# Reading mutations in a nanobody against a DUF448 protein

The target, a DUF448 domain-containing protein from Actinomycetota: MDRPARIDFLAVIPVRTCIGCRRPAAKPDLVRLVWDTAAGAVRVDRRQVLPGRGCYLHPGCGAAVVKRRAVGRALRRVVDGEQVATLLAAEGLT

The starting nanobody: QVQLQESGGGLVQPGGSLRLSCAASGSISSSTVFGWYRQVPGKERELVATIDSRGSTLFADSARGRFTISRGNAKNTVYLQMNNLKPEDTAVYYCWSIDVDGGGATTWGQGTQVTVSS

Predicted complex (target, then binder):
């Protein structure tokens, strides 16, 4: 079997849409945000392993994410815009 | 269209204190978050502290317990009180803001030098 996964190999790198600029990118090139139910807050998931609904942004798209109020919409949660801005600033994403 | 001007930097001995000021002018919305970053030459700019419109604050680990941040609402001035300063606190300190209701616009000041040396 000399042709394993040549089609499947092309699907190895998942793609996600940045919620700031709305452009697709390889998942490893993006930063994931999740809702942390226990804390009742948005959390940065740099290893992309935490459970739950997530959203993704380029490291440089934080200002656009704040402008568009995209985190609350993407996570389907009421989130405070200043808390999002503070989180993104603290993580170097603005 | 916020403009930020820092002041209060200077030379101080280890263990000393400095108070940095950031005067904000222009159209400042009620949803603006302010903060301080610092940068050592050759290194990335790092967050020091933030303060939001409700007075809620956040500090980097390196600043927690030694620095405080406050905001004079009537004057749109943000202060960083730095106590028990160490040589590793030597950096250019930048005031920063993001205007959440103003389209997420960010503004940086021009920076003020803090030097901690004996």

The site is mostly helical, taking in target Ala63, Val66, Lys67 and much of the stretch from Gly81 to Ala90, with Arg69, Asp80 and Thr94 in loops. Numbering is sequential along each chain, with no antibody scheme. All structures and mutation effects here are computed, not measured. Each design alters the template, the best nanobody so far.

## 1. G104D

Is G104D predicted to bind at least as well as the template?

Prediction: No, it falls far short. Gly104 in the nanobody's CDR3 only grazes target Ala63, Val66 and Lys67, and with aspartate there the complex has no reliable model. The loop may need glycine's flexibility or small size. The template stays.

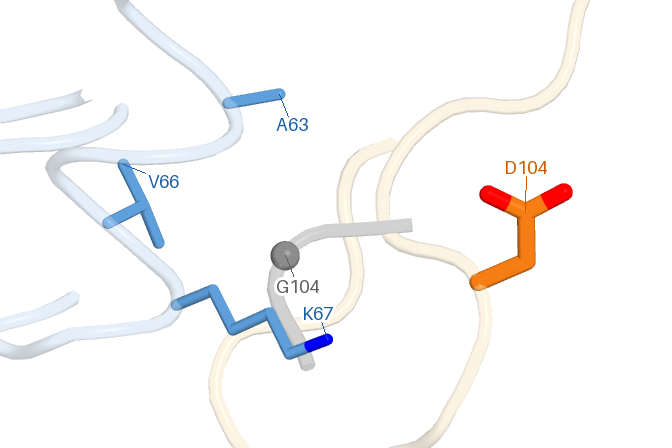
G104D overlaid on the template's pose near Ala63, Val66 and Lys67, with the old side chain gray, the new one orange and target residues blue. These views use one predicted model apiece and draw its polar contacts as dashes; the description keeps to bonds found in a majority of the models.

## 2. D52E and T106M

Are D52E and T106M together expected to enhance or reduce affinity?

Prediction: They should enhance it. In CDR2, Asp52 rests against target Glu82 despite their like charges. The longer Glu52 keeps that contact and nears acidic Asp80, but also packs against Gln83 and hydrogen-bonds to Thr86. In CDR3, Thr106 has no lasting contact, whereas Met106 reaches target Thr94. Nanobody Ile98 loses touch with target Ala85.

Either longer side chain could account for the gain. Both enter the template.

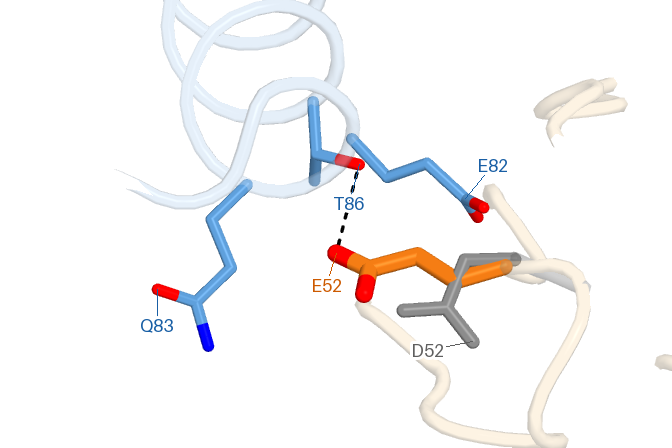
D52E with target Glu82, Gln83 and Thr86.

## 3. D101N

Is D101N harmful or helpful?

Prediction: Helpful, apparently. CDR3 Asp101 forms a salt bridge with target Arg69, which the neutral Asn101 replaces with a hydrogen bond. Nanobody Thr50 now packs against target Thr86, and Ile98 leaves target Val66 for Ala85 and Thr94. An amide may let the loop settle better while remaining polar enough for the arginine. Asn101 is carried forward.

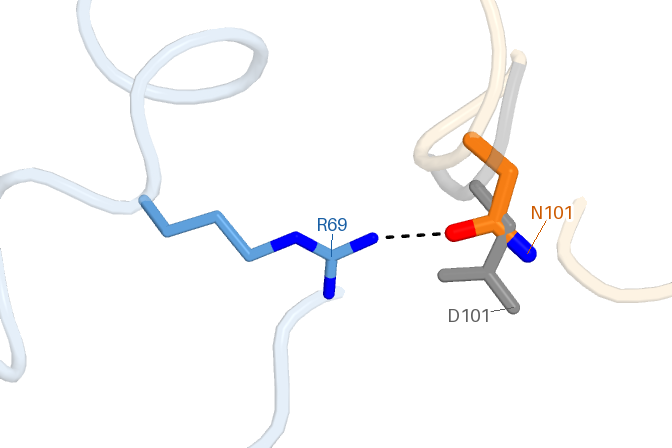
D101N with target Arg69.

## 4. S53G

How does S53G alter the modelled interaction?

Prediction: It greatly diminishes it. CDR2 Ser53 hydrogen-bonds to target Glu82 through both backbone and side chain. Glycine removes the hydroxyl, and no dependable pose emerges, which suggests that this paired grip anchors the loop. Ser53 stays.

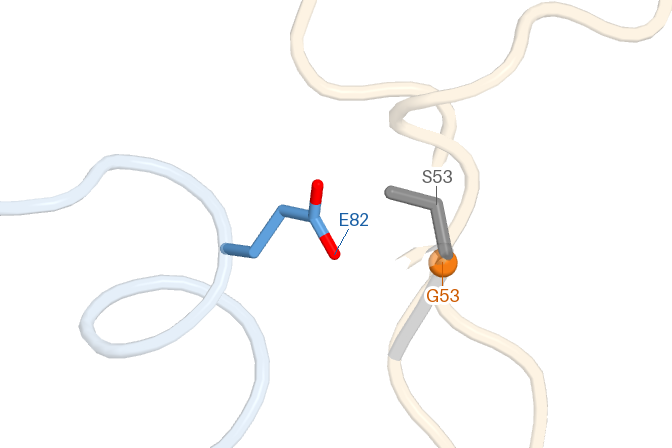
S53G with target Glu82.

## 5. S53T and G102Y

Can I order S53T with G102Y and expect to keep binding?

Prediction: No, binding likely drops sharply. Threonine retains the hydroxyl that Ser53 offers target Glu82 but adds a methyl branch. Tyrosine puts a ring at CDR3 Gly102, which only brushes target Lys67. The docking becomes uncertain, and crowding at either position could be responsible. Neither mutation is kept.

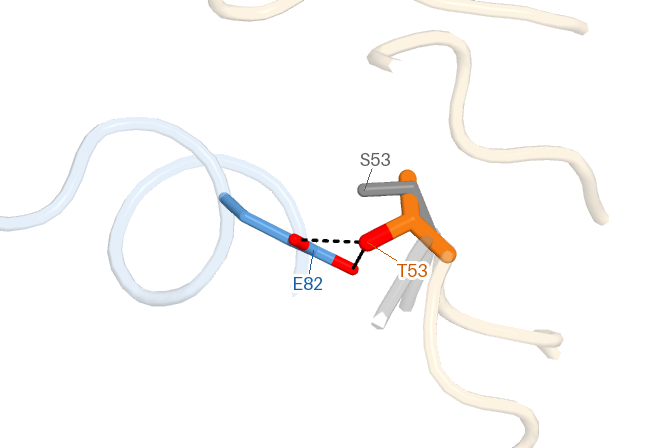
S53T with target Glu82.

## 6. E52T and G103L

Are E52T and G103L expected to increase affinity?

Prediction: No, a large decrease is expected. Threonine is uncharged but probably too short for Glu52's contacts with target Gln83 and Thr86. Leucine adds hydrophobic bulk at CDR3 Gly103, which lies at the fringe of target Ala63 and Lys67. With no reliable pose and two mutations, the cause stays open. The template is unchanged.

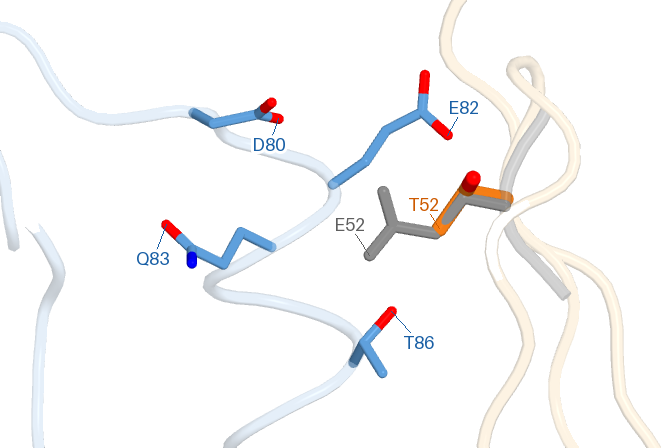
E52T with target Asp80, Glu82, Gln83 and Thr86.

## 7. S31T

Is S31T predicted to bind at least as well as the template?

Prediction: Yes, it roughly matches it. CDR1 Ser31 hydrogen-bonds to target Glu82, while Thr31 makes only glancing contact. That bond seems dispensable, perhaps because Ser53 already holds the carboxylate. With nothing gained, Ser31 stays.

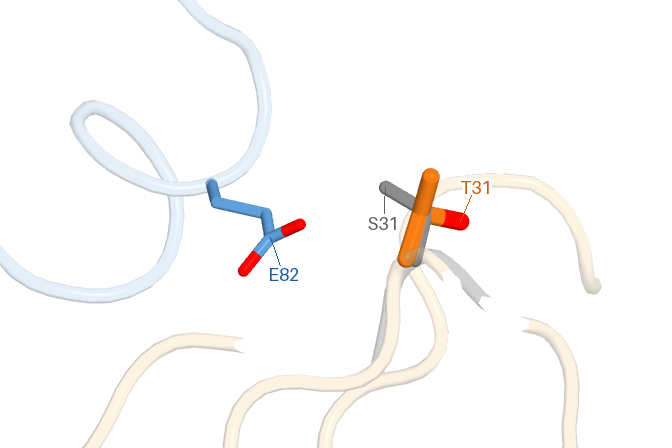
S31T with target Glu82.

## 8. V100F

Is V100F expected to enhance or reduce affinity?

Prediction: It should reduce it greatly. CDR3 Val100 nestles against target Val66, Gly81 and Glu82. Phenylalanine is also hydrophobic, yet leaves the nanobody without a convincing placement. The space probably fits a compact side chain and cannot take a ring. Val100 stays.

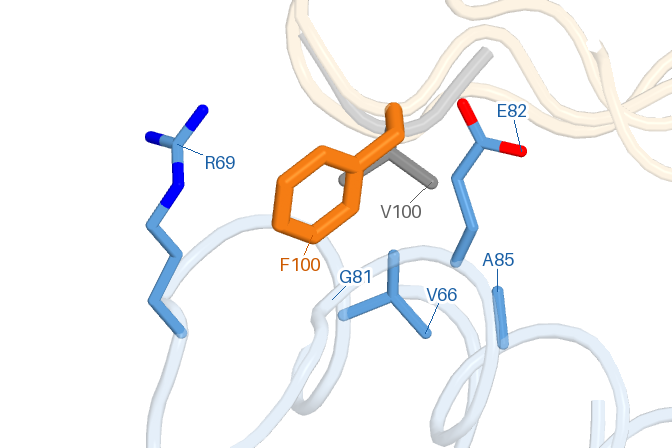
V100F with target Val66, Arg69, Gly81, Glu82 and Ala85.

## 9. G102D

Is G102D harmful or helpful?

Prediction: Very harmful, apparently. Gly102 skims target Lys67, but Asp102 forms no salt bridge or other steady contact. Nanobody Thr50 loses target Thr86, and Ile98 slips from target Thr94 back to Val66, undoing some of the shifts seen in design 3. The loop's shape may depend on this glycine, which is retained.

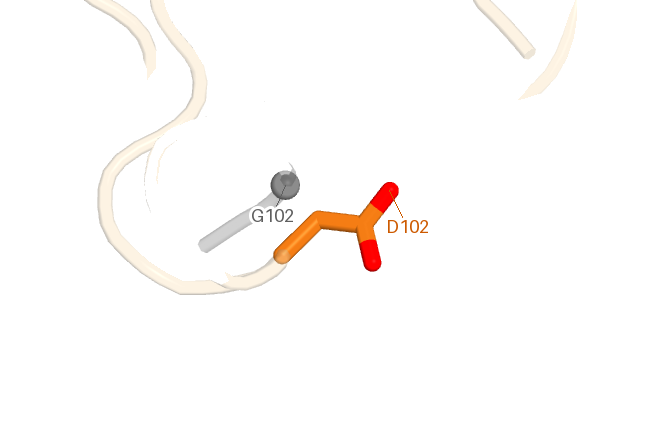
G102D, with no target residue close enough to draw.

## 10. G103D

How does G103D alter the modelled interaction?

Prediction: It enhances it. Like the glycine it replaces, Asp103 makes only faint contact with target Ala63 and Lys67, and nanobody Ser31 loses its hydrogen bond to target Glu82. These contacts do not explain the gain, though longer-range attraction to Lys67 is possible. Asp103 joins the template.

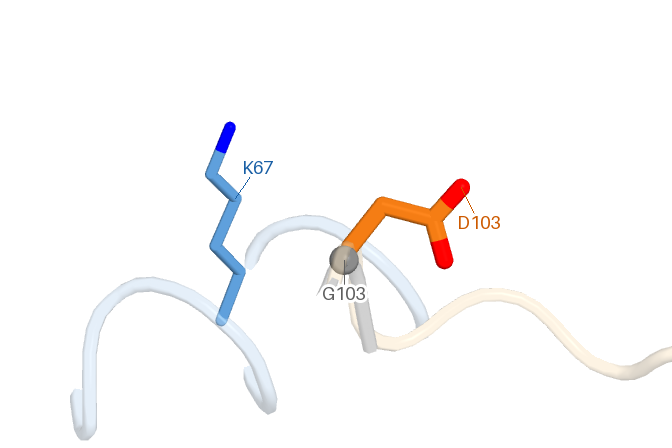
G103D with target Lys67.

## 11. T50D

Can I order T50D and expect to keep binding?

Prediction: No, binding likely falls steeply. CDR2 Thr50 packs against target Thr86, and the aspartate variant has no trustworthy pose. Losing threonine's compact, branched shape may spoil the fit, and burying a charge could add to the cost. Thr50 stays.

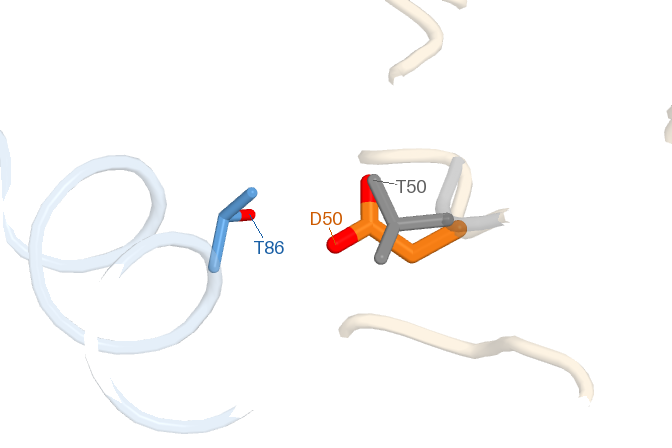
T50D overlaid on the template's pose, with target Thr86.

## 12. T50M and G102M

Are T50M and G102M expected to increase affinity?

Prediction: No, a large decrease is expected. One long methionine replaces Thr50 against target Thr86, and another replaces Gly102 near target Lys67. The complex cannot be modelled with confidence. Mutating Gly102 alone is costly in design 9, so this says little about Met50 itself. Both are dropped.

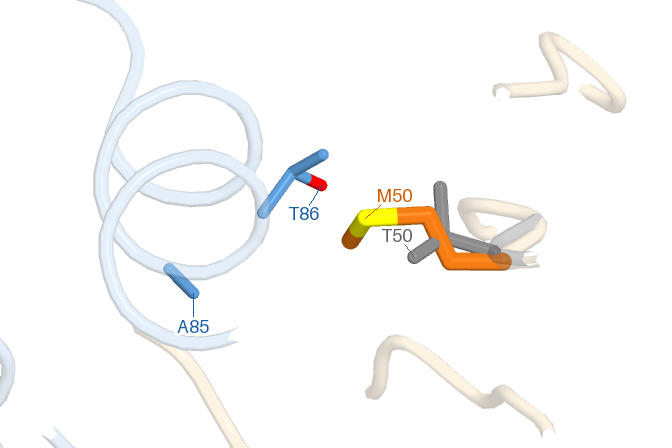
T50M overlaid on the template's pose, with target Ala85 and Thr86.

## 13. E52D

Is E52D predicted to bind at least as well as the template?

Prediction: Yes, it is about level. Returning to aspartate keeps the packing against target Glu82, gives up the Gln83 and Thr86 contacts, and withdraws an acid from Asp80. Nanobody Arg54 forms a salt bridge with Asp80, perhaps compensating. The tie hints that Met106 matters more in design 2, although the template has changed since. Glu52 stays.

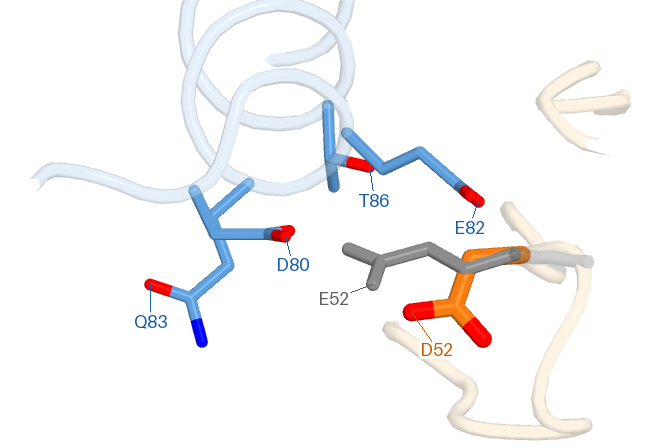
E52D with target Asp80, Glu82, Gln83 and Thr86.

## 14. S53D

Is S53D expected to enhance or reduce affinity?

Prediction: It should reduce it sharply. Aspartate swaps the hydroxyl that bonds to target Glu82 for a carboxylate, and no credible pose results. The lost hydrogen-bond donor is a likely cause, with charge repulsion adding to it. Ser53 stays.

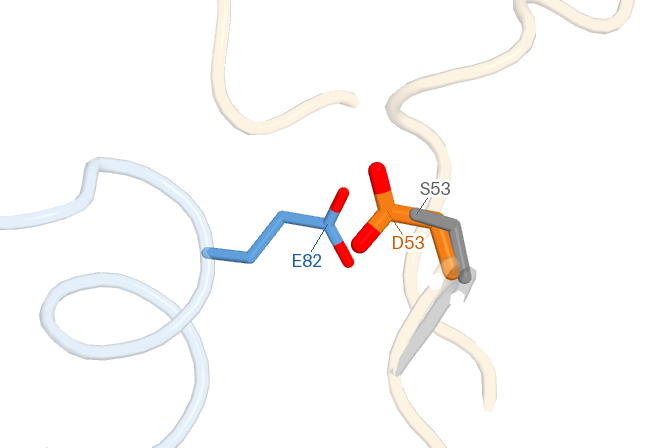
S53D overlaid on the template's pose, with target Glu82.

## 15. S53H

Is S53H harmful or helpful?

Prediction: Very harmful, it seems. Histidine could in principle donate a hydrogen bond to target Glu82 as Ser53 does, but the nanobody's position becomes uncertain. Taken with the other mutations here, this suggests a need for a donor of serine's size. The template stands.

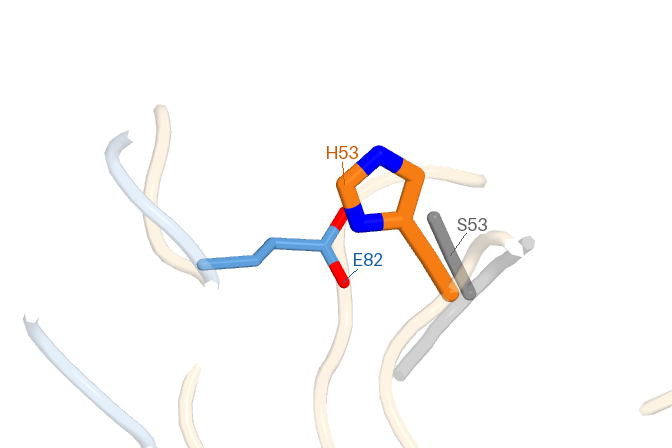
S53H overlaid on the template's pose, with target Glu82.

## 16. N101Q

How does N101Q alter the modelled interaction?

Prediction: It leaves its strength essentially unaltered. Asn101 hydrogen-bonds to target Arg69, whereas the longer Gln101 makes only slight contact. Both amides do about equally well, so the gain in design 3 may owe more to removing the charge than to this bond. Asn101 stays.

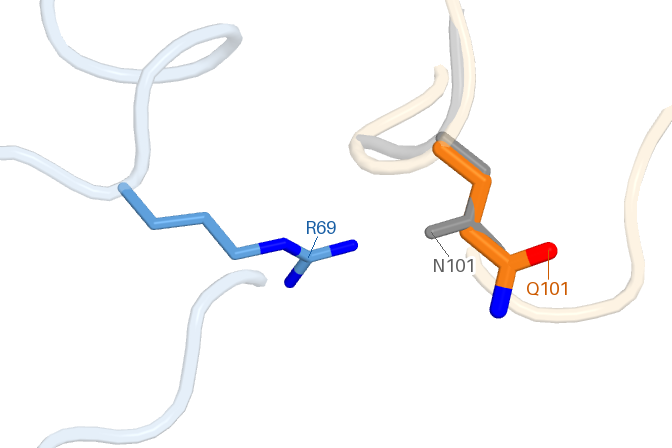
N101Q with target Arg69.

## The resulting nanobody

Design 10 is the best overall, combining D52E, D101N, G103D and T106M. It is predicted to bind far better than the starting nanobody, with a confidently modelled interface.

Its sequence: QVQLQESGGGLVQPGGSLRLSCAASGSISSSTVFGWYRQVPGKERELVATIESRGSTLFADSARGRFTISRGNAKNTVYLQMNNLKPEDTAVYYCWSIDVNGDGAMTWGQGTQVTVSS

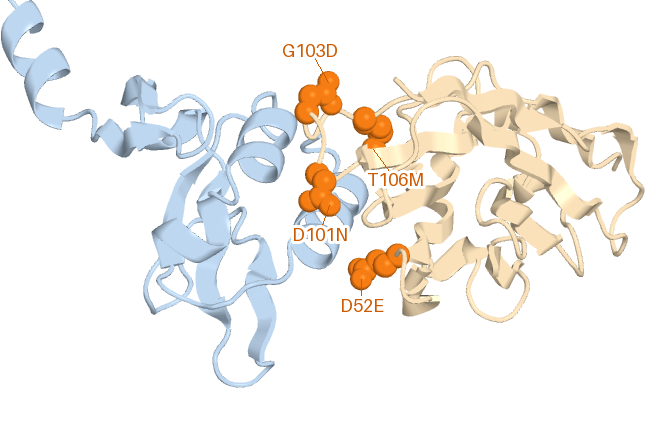
The final complex, with the target pale blue, the nanobody pale orange and the side chains that differ from the start as orange spheres.

## What the predictions favor

Target Glu82 appears to be the anchor. The predictions favor serine at nanobody position 53 to hydrogen-bond to it, with Val33 alongside and a compact Val100 fitting between it and target Val66 and Gly81. Either acid is tolerated at nanobody position 52, despite the like charge.

Along the target helix, nanobody Thr50 and Leu58 cover Thr86, Ile98 meets Ala85, Trp96 meets Ala89, and Leu47 meets Ala90. Nanobody Tyr37 hydrogen-bonds to the Ala89 backbone, and Met106 spans Ala89 and Thr94. Of these nanobody positions, only 50 and 106 are varied, and they point to a small, uncharged side chain at 50 and probably a long hydrophobic one at 106.

Near target Arg69 and Lys67, the predictions favor a neutral amide at nanobody position 101, aspartate at 103, and glycines at 102 and 104. They argue against replacing Ser53 or those glycines, placing a ring at 100, or putting an acid at 50. A nearby positive charge on the target is not reason enough to add an acid, since aspartate is favored at 103 and disfavored at 101, 102 and 104.